Side-chain recognition between a helical minibinder and GDP-mannose pyrophosphatase

The target is a bacterial GDP-mannose pyrophosphatase, an enzyme that hydrolyses a nucleotide sugar. The site considered here spans a glutamate-rich helix, an adjoining loop of mixed acidic and nonpolar residues, and a patch of strands and turns. All structures and binding effects described here are inferred by computation, and none has been measured.

Target sequence: MGAVVPRVEPKMIEPWPEISRRTLLTTPVFTLGERLRCHPTSGAAHPFYVLETGSWVNIIPITEAGEVVFVRQYRHGTGQVHLEIPGGLVDAGEEPEKAAVRELLEETGYAGEVAYLGEVHSNPAILNNTTYSYVVRNARRVAVPELDATEEIEVVTHPLTAVPDLIRTRVITHALVICAFHHLGLLAG

Starting binder, 67 residues: VRIEDLTPAEAVQAMNKKLNRMRREAKRFAARLYKGDPEKQAAYRAEKEVEVQALQAKYEAKLRELQ

The two are predicted to dock like this:
Amino acid sequence: MGAVVPRVEPKMIEPWPEISRRTLLTTPVFTLGERLRCHPTSGAAHPFYVLETGSWVNIIPITEAGEVVFVRQYRHGTGQVHLEIPGGLVDAGEEPEKAAVRELLEETGYAGEVAYLGEVHSNPAILNNTTYSYVVRNARRVAVPELDATEEIEVVTHPLTAVPDLIRTRVITHALVICAFHHLGLLAG
Amino acid sequence: VRIEDLTPAEAVQAMNKKLNRMRREAKRFAARLYKGDPEKQAAYRAEKEVEVQALQAKYEAKLRELQ
């Protein structure tokens, strides 16, 4: 008998077939859905839960002087004020790049030369959306931002070179903001 | 930005940006809350438009005071 060692095939992770889905709760900002799905090998049915929301954009605006235009906002999820970059939801039928330019202008009054940085799934375990990140170079204030009403936004700037320290010292703790600076190549060391 | 820190022309621009964001949000919220029900969506947007118009009137009154 020849000594042929069988090749071990790698185990493949397969998608779970969906049996059904239903809505459990709808709010203005998300829909909580249930997905009933079959285990791909056993066929056993299991419920899984998804928060359905729109896709998000965020923007790193960089002035000619090398300053990043940040926003400070109170976030109801953590109950804290966070240092973030401008961003918002992509409207139905709107391209993400157009949403990025619109959100930057509305929140800060800045505009400039937009370029795509990258994208991530915001939290693929429970969210079905994508966050698209953009840089806006030679950013300058070209208009007034929107008036403060139910949402207070403070515009602040920091040197781009300070951003790694702002992240390391936990002044910036928003994961999607950190991802945007990684896409820019700032954090890869 | 606060309205009293702006020129009249700037204040109108800043007001319109805020009001237009509110209208976009109302449209998005209505579509999510009342998926497949255009009558309820329209009623929701109409109710939110009353709020938008009240806020607009408040801003316009403040602008007249500042002039």
């Amino acid at each position: 008998m020849g000594a042929v060692v069988p090749r071990v095939e790698p185990k493949m992770i397969e998608p779970w077939p969906e049996i059904s889905r239903r809505t459990l709760l709808t709010t203005p900002v998300f829909t909580l859905g249930e997905r009933l799905r079959c285990h791909p090998t056993s066929g056993a049915a299991h419920p899984f839960y998804v928060l359905e929301t729109g896709s998000w954009v965020n923007i790193i605006p960089i002035t000619e002087a090398g300053e990043v235009v940040f926003v400070r906002q109170y976030r109801h999820g953590t109950g804290q004020v966070h240092l973030e970059i401008p961003g918002g939801l992509v409207d139905a039928g709107e391209e993400p790049e157009k949403a990025a330019v619109r959100e930057l202008l509305e929140e800060t009054g800045y505009a400039g030369e937009v370029a795509y940085l990258g994208e991530v799934h915001s939290n693929p375990a429970i969210l079905n959306n994508t966050t698209y990140s953009y840089v806006v170079r030679n950013a300058r204030r070209v208009a007034v931002p929107e008036l403060d009403a139910t949402e207070e936004i403070e515009v602040v700037t920091h040197p781009l070179t300070a951003v790694p320290d702002l992240i390391r010292t936990r002044v910036i703790t928003h994961a999607l903001v950190i991802c945007a600076f990684h896409h820019l190549g700032l954090l890869a060391g | 930005v606060r309205i009293e820190d702006l020129t009249p022309a700037e204040a109108v621009q800043a007001m319109n940006k805020k009001l237009n964001r509110m209208r976009r949000e109302a449209k998005r919220f209505a579509a999510r809350l009342y998926k497949g029900d255009p009558e309820k969506q329209a009623a929701y947007r109409a109710e939110k438009e009353v709020e938008v118009q009240a806020l607009q009137a408040k801003y316009e009154a403040k602008l007249r005071e500042l002039q």

The binder lays its first helix across the site. Its N-terminal residues and the early turns of that helix meet the target loop around V144, E146 and L147, as does one side chain from its second helix. The middle of the first helix faces the target's acidic helix, and the far end reaches the turn around target P28. Each round mutates the binder and is judged against the baseline, the best design up to that point.

Round 1 introduces K18I+R21M+L33Y, all in the first helix. In the baseline, K18 rests against target E146, R21 forms salt bridges with target E103, E106, E107 and E146, and L33 covers target T26, T27 and P28. The variant complex is predicted to hold together far less tightly than the baseline. No reliable binding geometry emerges. Removing positive charge opposite an acidic surface is a plausible cause, although the three mutations cannot be separated.

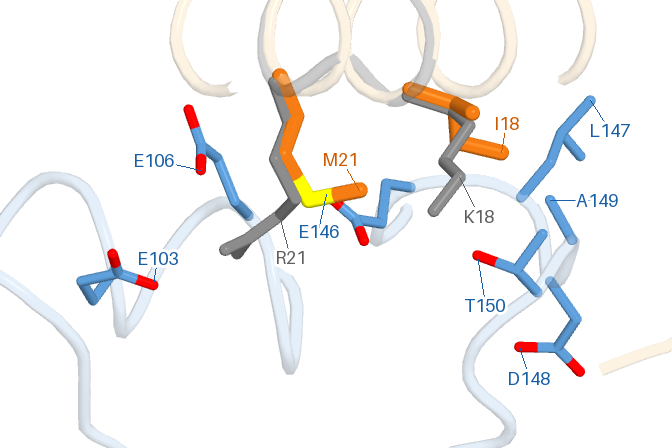
R21M and K18I are laid onto the earlier design's pose near target E103, E106 and E146 to T150, with old side chains gray, new ones orange and target residues blue. Each close-up shows one of several predicted models, with close polar atoms joined by dashes; only those that persist from model to model count as bonds in the text.

Round 2 tests R21N alone, placing a short, neutral amide where arginine bridges the target's glutamate cluster. In the prediction, R21N appears detrimental to binding. N21 touches only target E106, and the salt bridges are gone. Binder A14 also loses its backbone hydrogen bond to target L147, while binder K18 gains a bond to that backbone. Asparagine probably lacks both the reach and the charge for this position.

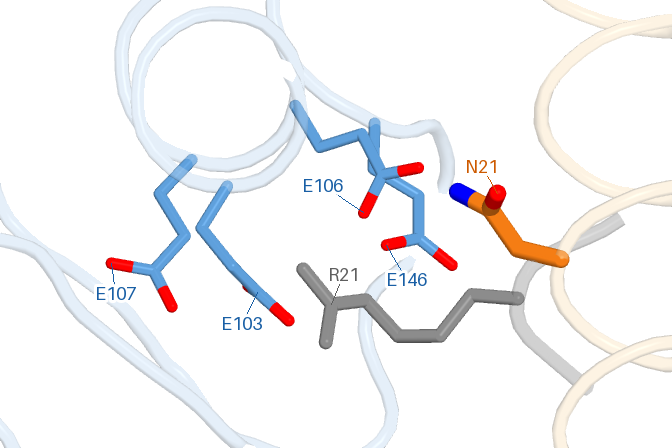
R21N is shown with target E103, E106, E107 and E146.

Round 3 combines Q13L+R21I+R32I. Q13 lies against target V144, and R21 sits among the glutamates. R32 contacts target T26, P28, V29 and F30 and hydrogen-bonds to T31 and the backbone of E52. Together, the mutations make predicted binding much weaker, and the binder can no longer be placed with confidence. Each trades a polar group for hydrocarbon, so lost salt bridges and hydrogen bonds may share the responsibility.

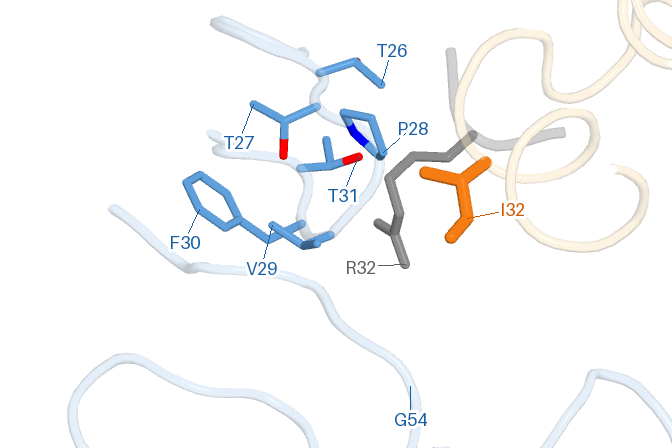
R32I is shown with target T26 to T31 and G54.

Round 4 moves to the second helix with Y59W, where tyrosine leans on target L147. Carrying Y59W, the binder is predicted to improve on the baseline. W59 keeps the L147 contact and also reaches target A149. The larger indole ring probably covers more of the loop's nonpolar surface. Y59W is carried forward.

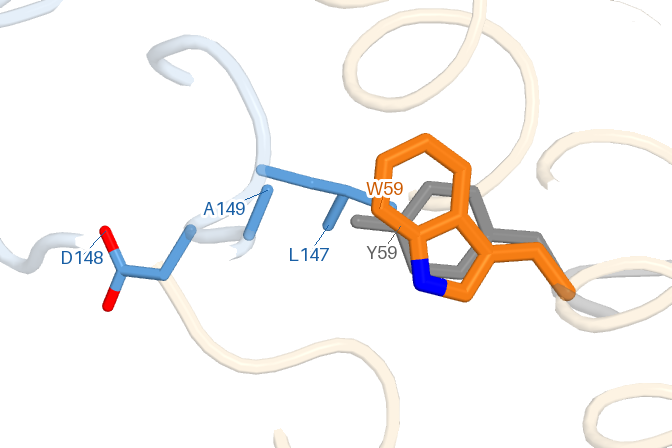
Y59W is shown with target L147, D148 and A149.

Round 5 makes K17F in the first helix, where lysine touches target E146 and donates a hydrogen bond to the backbone of V144. Relative to the baseline, K17F makes the computed interaction stronger. F17 nestles against target L105, E106, A143 and E146. Binder Q13 now supplies a hydrogen bond to the V144 backbone, although binder V1 loses its backbone bond to E146. The ring seems to fill a nonpolar niche between the target's helix and loop, to which even glutamates can contribute through their methylene groups. K17F joins Y59W in the baseline.

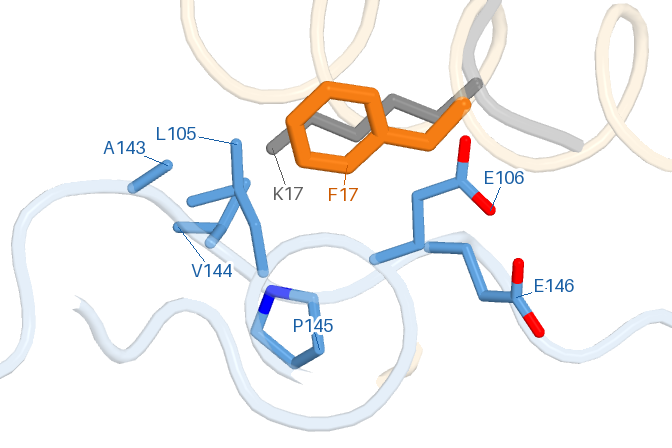
K17F is shown with target L105, E106 and A143 to E146.

Round 6 tests R21K, exchanging the arginine that pairs with target E103, E106, E107 and E146 for another long cation. The modelled R21K complex is about as tight as the baseline. K21 retains salt bridges only to E107 and E146, which suggests that bringing a positive charge into the cluster matters more than making every individual pairing. The baseline keeps arginine.

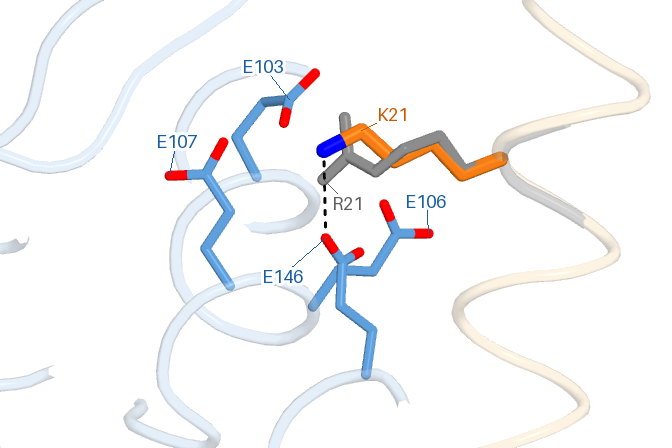
R21K is shown with target E103, E106, E107 and E146.

Round 7 introduces K18Y, replacing a lysine that lies along target E146. By computation, K18Y appears harmful to binding. Y18 touches E146 and adds target A149, but binder R21 loses its packing against E146, and binder L33 loses contact with target T27 and P28. The ring may disturb the seating of the helix, and it removes a positive charge beside an acidic loop. A new local contact need not improve the interface as a whole.

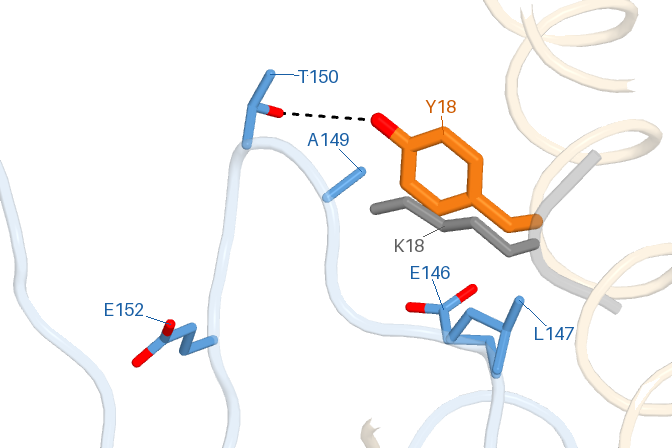
K18Y is shown with target E146, L147, A149, T150 and E152.

Round 8 makes R24I in the middle of the first helix. R24 forms salt bridges with target D91 and E106 while lying against the like-charged target R102. R24I is predicted to make binding far weaker, and no dependable arrangement of the complex is found. The attraction to the acidic residues presumably outweighs any repulsion from R102. Isoleucine, being β-branched, may also suit the helix less well.

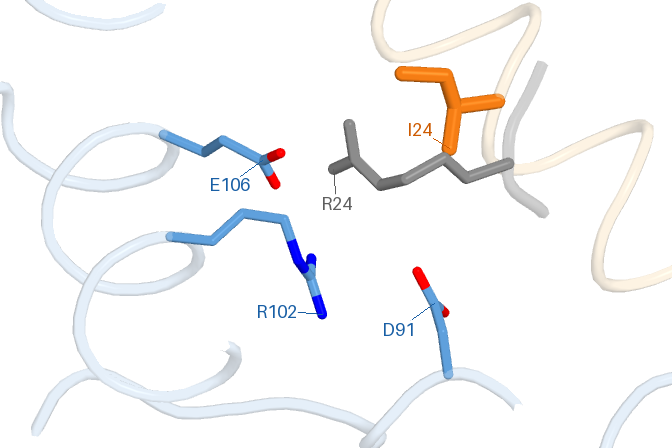
R24I is shown with target D91, R102 and E106.

Round 9 combines L6M+A14L+R32M. L6, in the N-terminal loop, touches target V144. A14 sits against target E146 and L147 and shares a backbone hydrogen bond with L147, while R32 contacts target T26, V29 and F30 and bonds to the E52 backbone. With these mutations, the binder is severely impaired in predicted binding compared with the baseline. Its position on the target becomes uncertain. Leucine may crowd the close approach at position 14, and methionine cannot donate arginine's hydrogen bond, but neither effect is isolated.

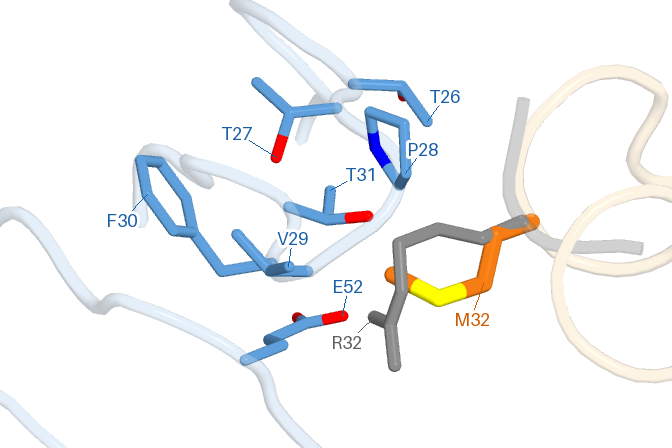
R32M is shown with target T26 to T31 and E52.

Round 10 tests R21F, putting an aromatic ring where arginine pairs with the glutamate cluster. Relative to the baseline, R21F weakens the modelled interaction. F21 only grazes target E106 and E146, and a new contact between binder F17 and target P145 does not make up the difference. Phenylalanine suits position 17, one helical turn away, but here it probably finds charged groups that it cannot complement.

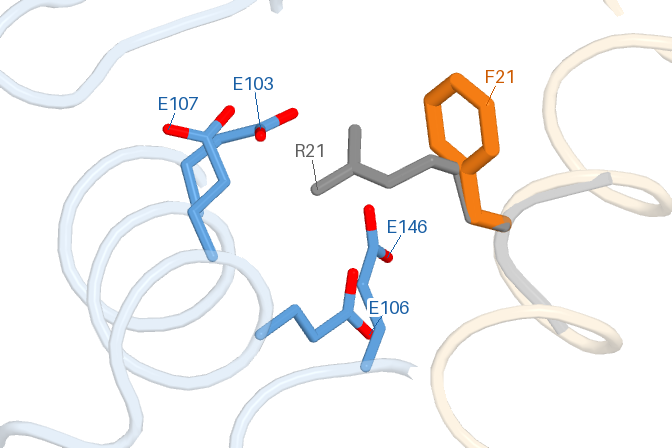
R21F is shown with target E103, E106, E107 and E146.

Round 11 replaces the same salt-bridging arginine through R21I alone. The R21I complex is expected to be less tight than the baseline. I21 makes nonpolar contact with target E106 and E146 but no salt bridges. Contacts also shift at both ends of the interface: binder V1 reaches target T150, and binder R32 loses its bond to target E52. Packing seems a poor substitute for charge here. The loss is smaller than in round 3, hinting that Q13L or R32I contributed there, though the baselines differ.

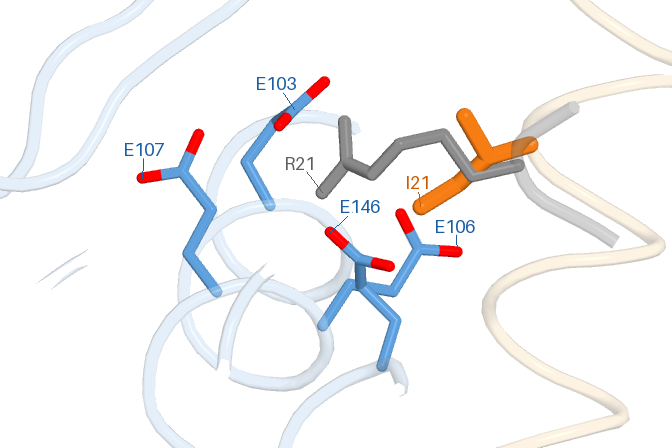
R21I is shown with target E103, E106, E107 and E146.

Round 12 makes F17L, changing the ring that lies among target L105, E106, A143 and E146. In the model, F17L appears detrimental to binding. L17 retains only the L105 contact. The hydrogen bonds from binder Q13 and A14 to the target loop disappear, although binder V1 gains bonds to target E146 and E151. Hydrophobicity alone seems insufficient, and the broad phenyl ring is probably what spans helix and loop.

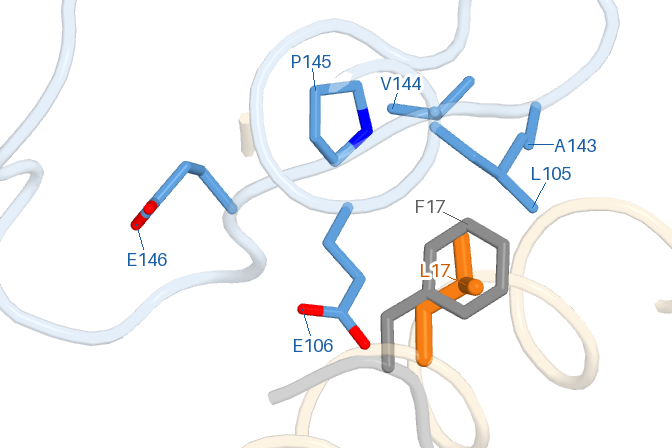
F17L is shown with target L105, E106 and A143 to E146.

Round 13 combines A9E+K18R+F29A along the first helix. A9 has no persistent contact with the target, K18 rests on target E146, and F29 touches target P28. The combination makes predicted binding stronger. R18 forms a salt bridge with E146, hydrogen-bonds to the backbone of target L147 and reaches A149, while binder V1 regains its backbone bond to E146. E9 still has no lasting partner, and A29 still touches P28. The guanidinium group of R18, able to pair a charge and donate hydrogen bonds in several directions, is a plausible explanation, but no variant isolates it. All three mutations enter the baseline.

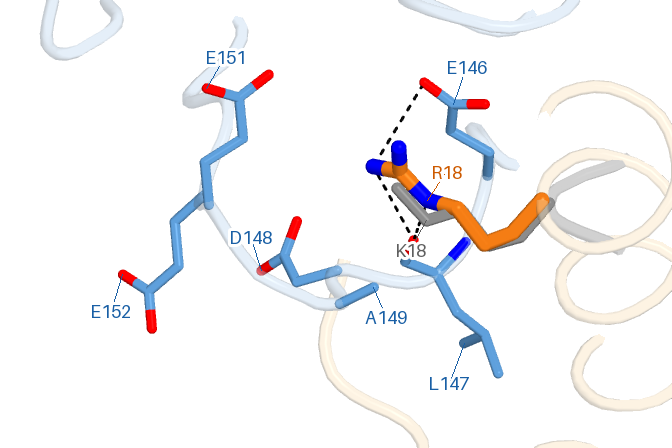
K18R is shown with target E146 to A149, E151 and E152.

Round 14 introduces R32Y, where arginine lies across target T26, V29 and F30 and bonds to the E52 backbone. Carrying R32Y, the binder is predicted to bind less well than the baseline. Y32 contacts target P28, V29 and F30 and hydrogen-bonds to the backbone of G54 instead. The two sets of contacts look comparable and do not readily explain the loss.

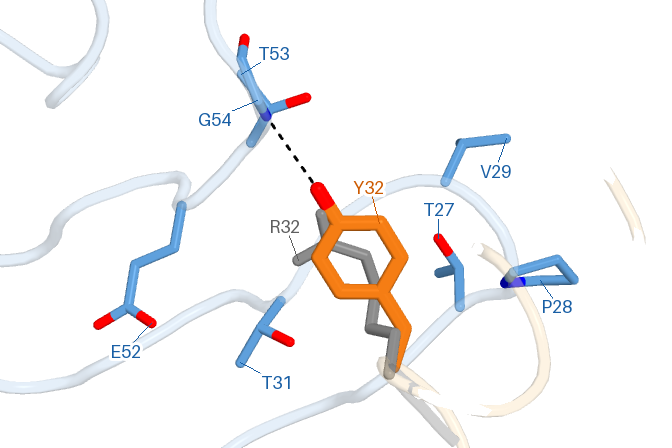
R32Y is shown with target T27, P28, V29, T31 and E52 to G54.

Round 15 tests R21Y, offering a phenol to the glutamates that arginine bridges. Relative to the baseline, R21Y makes the computed interaction much weaker. No trustworthy bound structure results. A hydroxyl on a bulky, rigid ring probably cannot replace the positive charge, but the contacts do not reveal why tyrosine fares worse than phenylalanine did on an earlier baseline.

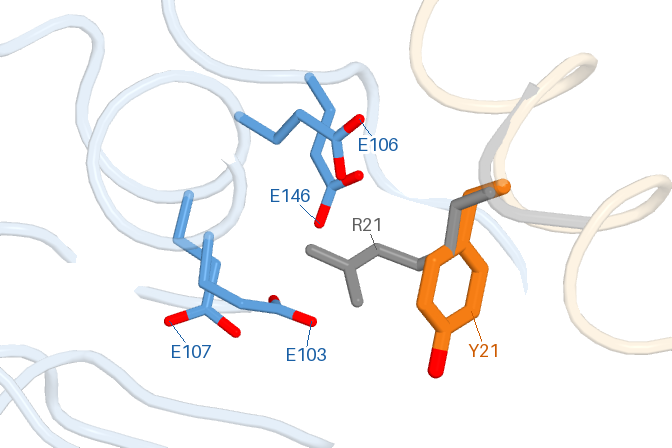
R21Y is laid onto the earlier design's pose beside target E103, E106, E107 and E146.

Round 16 combines R21Q+R28L+L33A. R21 engages the glutamate cluster, R28 lies on target L89 and pairs with D91, and L33 covers target T26, T27 and P28. The variant complex is predicted to be far less tight than the baseline, and its geometry is left undefined. Lost charge pairing and reduced nonpolar cover at the end of the helix could both contribute.

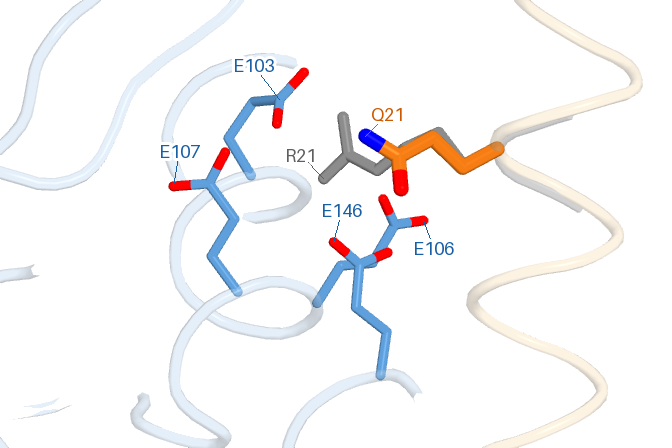
R21Q is laid onto the earlier design's pose beside target E103, E106, E107 and E146.

The best design overall is that of round 13, carrying A9E+K17F+K18R+F29A+Y59W. It is predicted to bind far better than the starting binder, and its interface is modelled with confidence.

Final sequence: VRIEDLTPEEAVQAMNFRLNRMRREAKRAAARLYKGDPEKQAAYRAEKEVEVQALQAKWEAKLRELQ

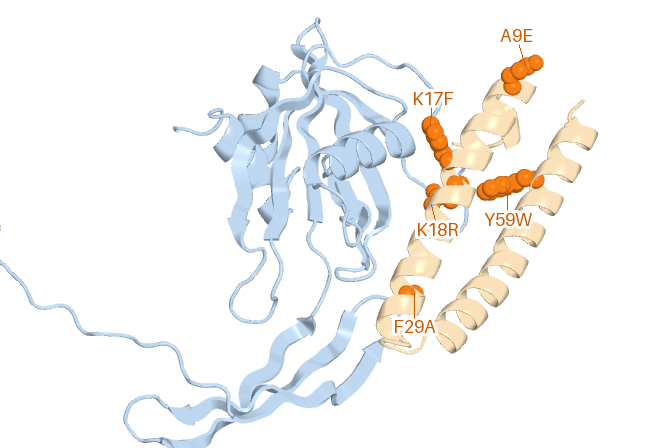
The whole final complex is shown with the target pale blue, the binder pale orange and the side chains that differ from the start as orange spheres.

Against this target, the predictions favor a helix that presents long, positively charged side chains to the acidic residues. Binder position 21 calls for arginine or lysine facing the glutamate cluster, and position 24 favors arginine, paired with target E106, over isoleucine. The best design also sets binder R18 against target E146 and binder R28 against target D91, although the support for those arginines comes from combined mutations. At the far end, binder R32 is preferred to tyrosine, and binder L33 covers the turn around target P28.

Along the target loop, the predictions favor broad aromatic rings where there is nonpolar surface to cover: phenylalanine at binder position 17, reaching target L105 and A143, and tryptophan at position 59, over target L147 and A149. The best design also preserves the backbone hydrogen bonds from binder V1 and A14 to this loop, so a small residue at 14 is the cautious choice. The changes to avoid, by these predictions, are uncharged residues at 21, isoleucine at 24, tyrosine at 18 or 32, leucine in place of the ring at 17, and the removal of several interface cations at once.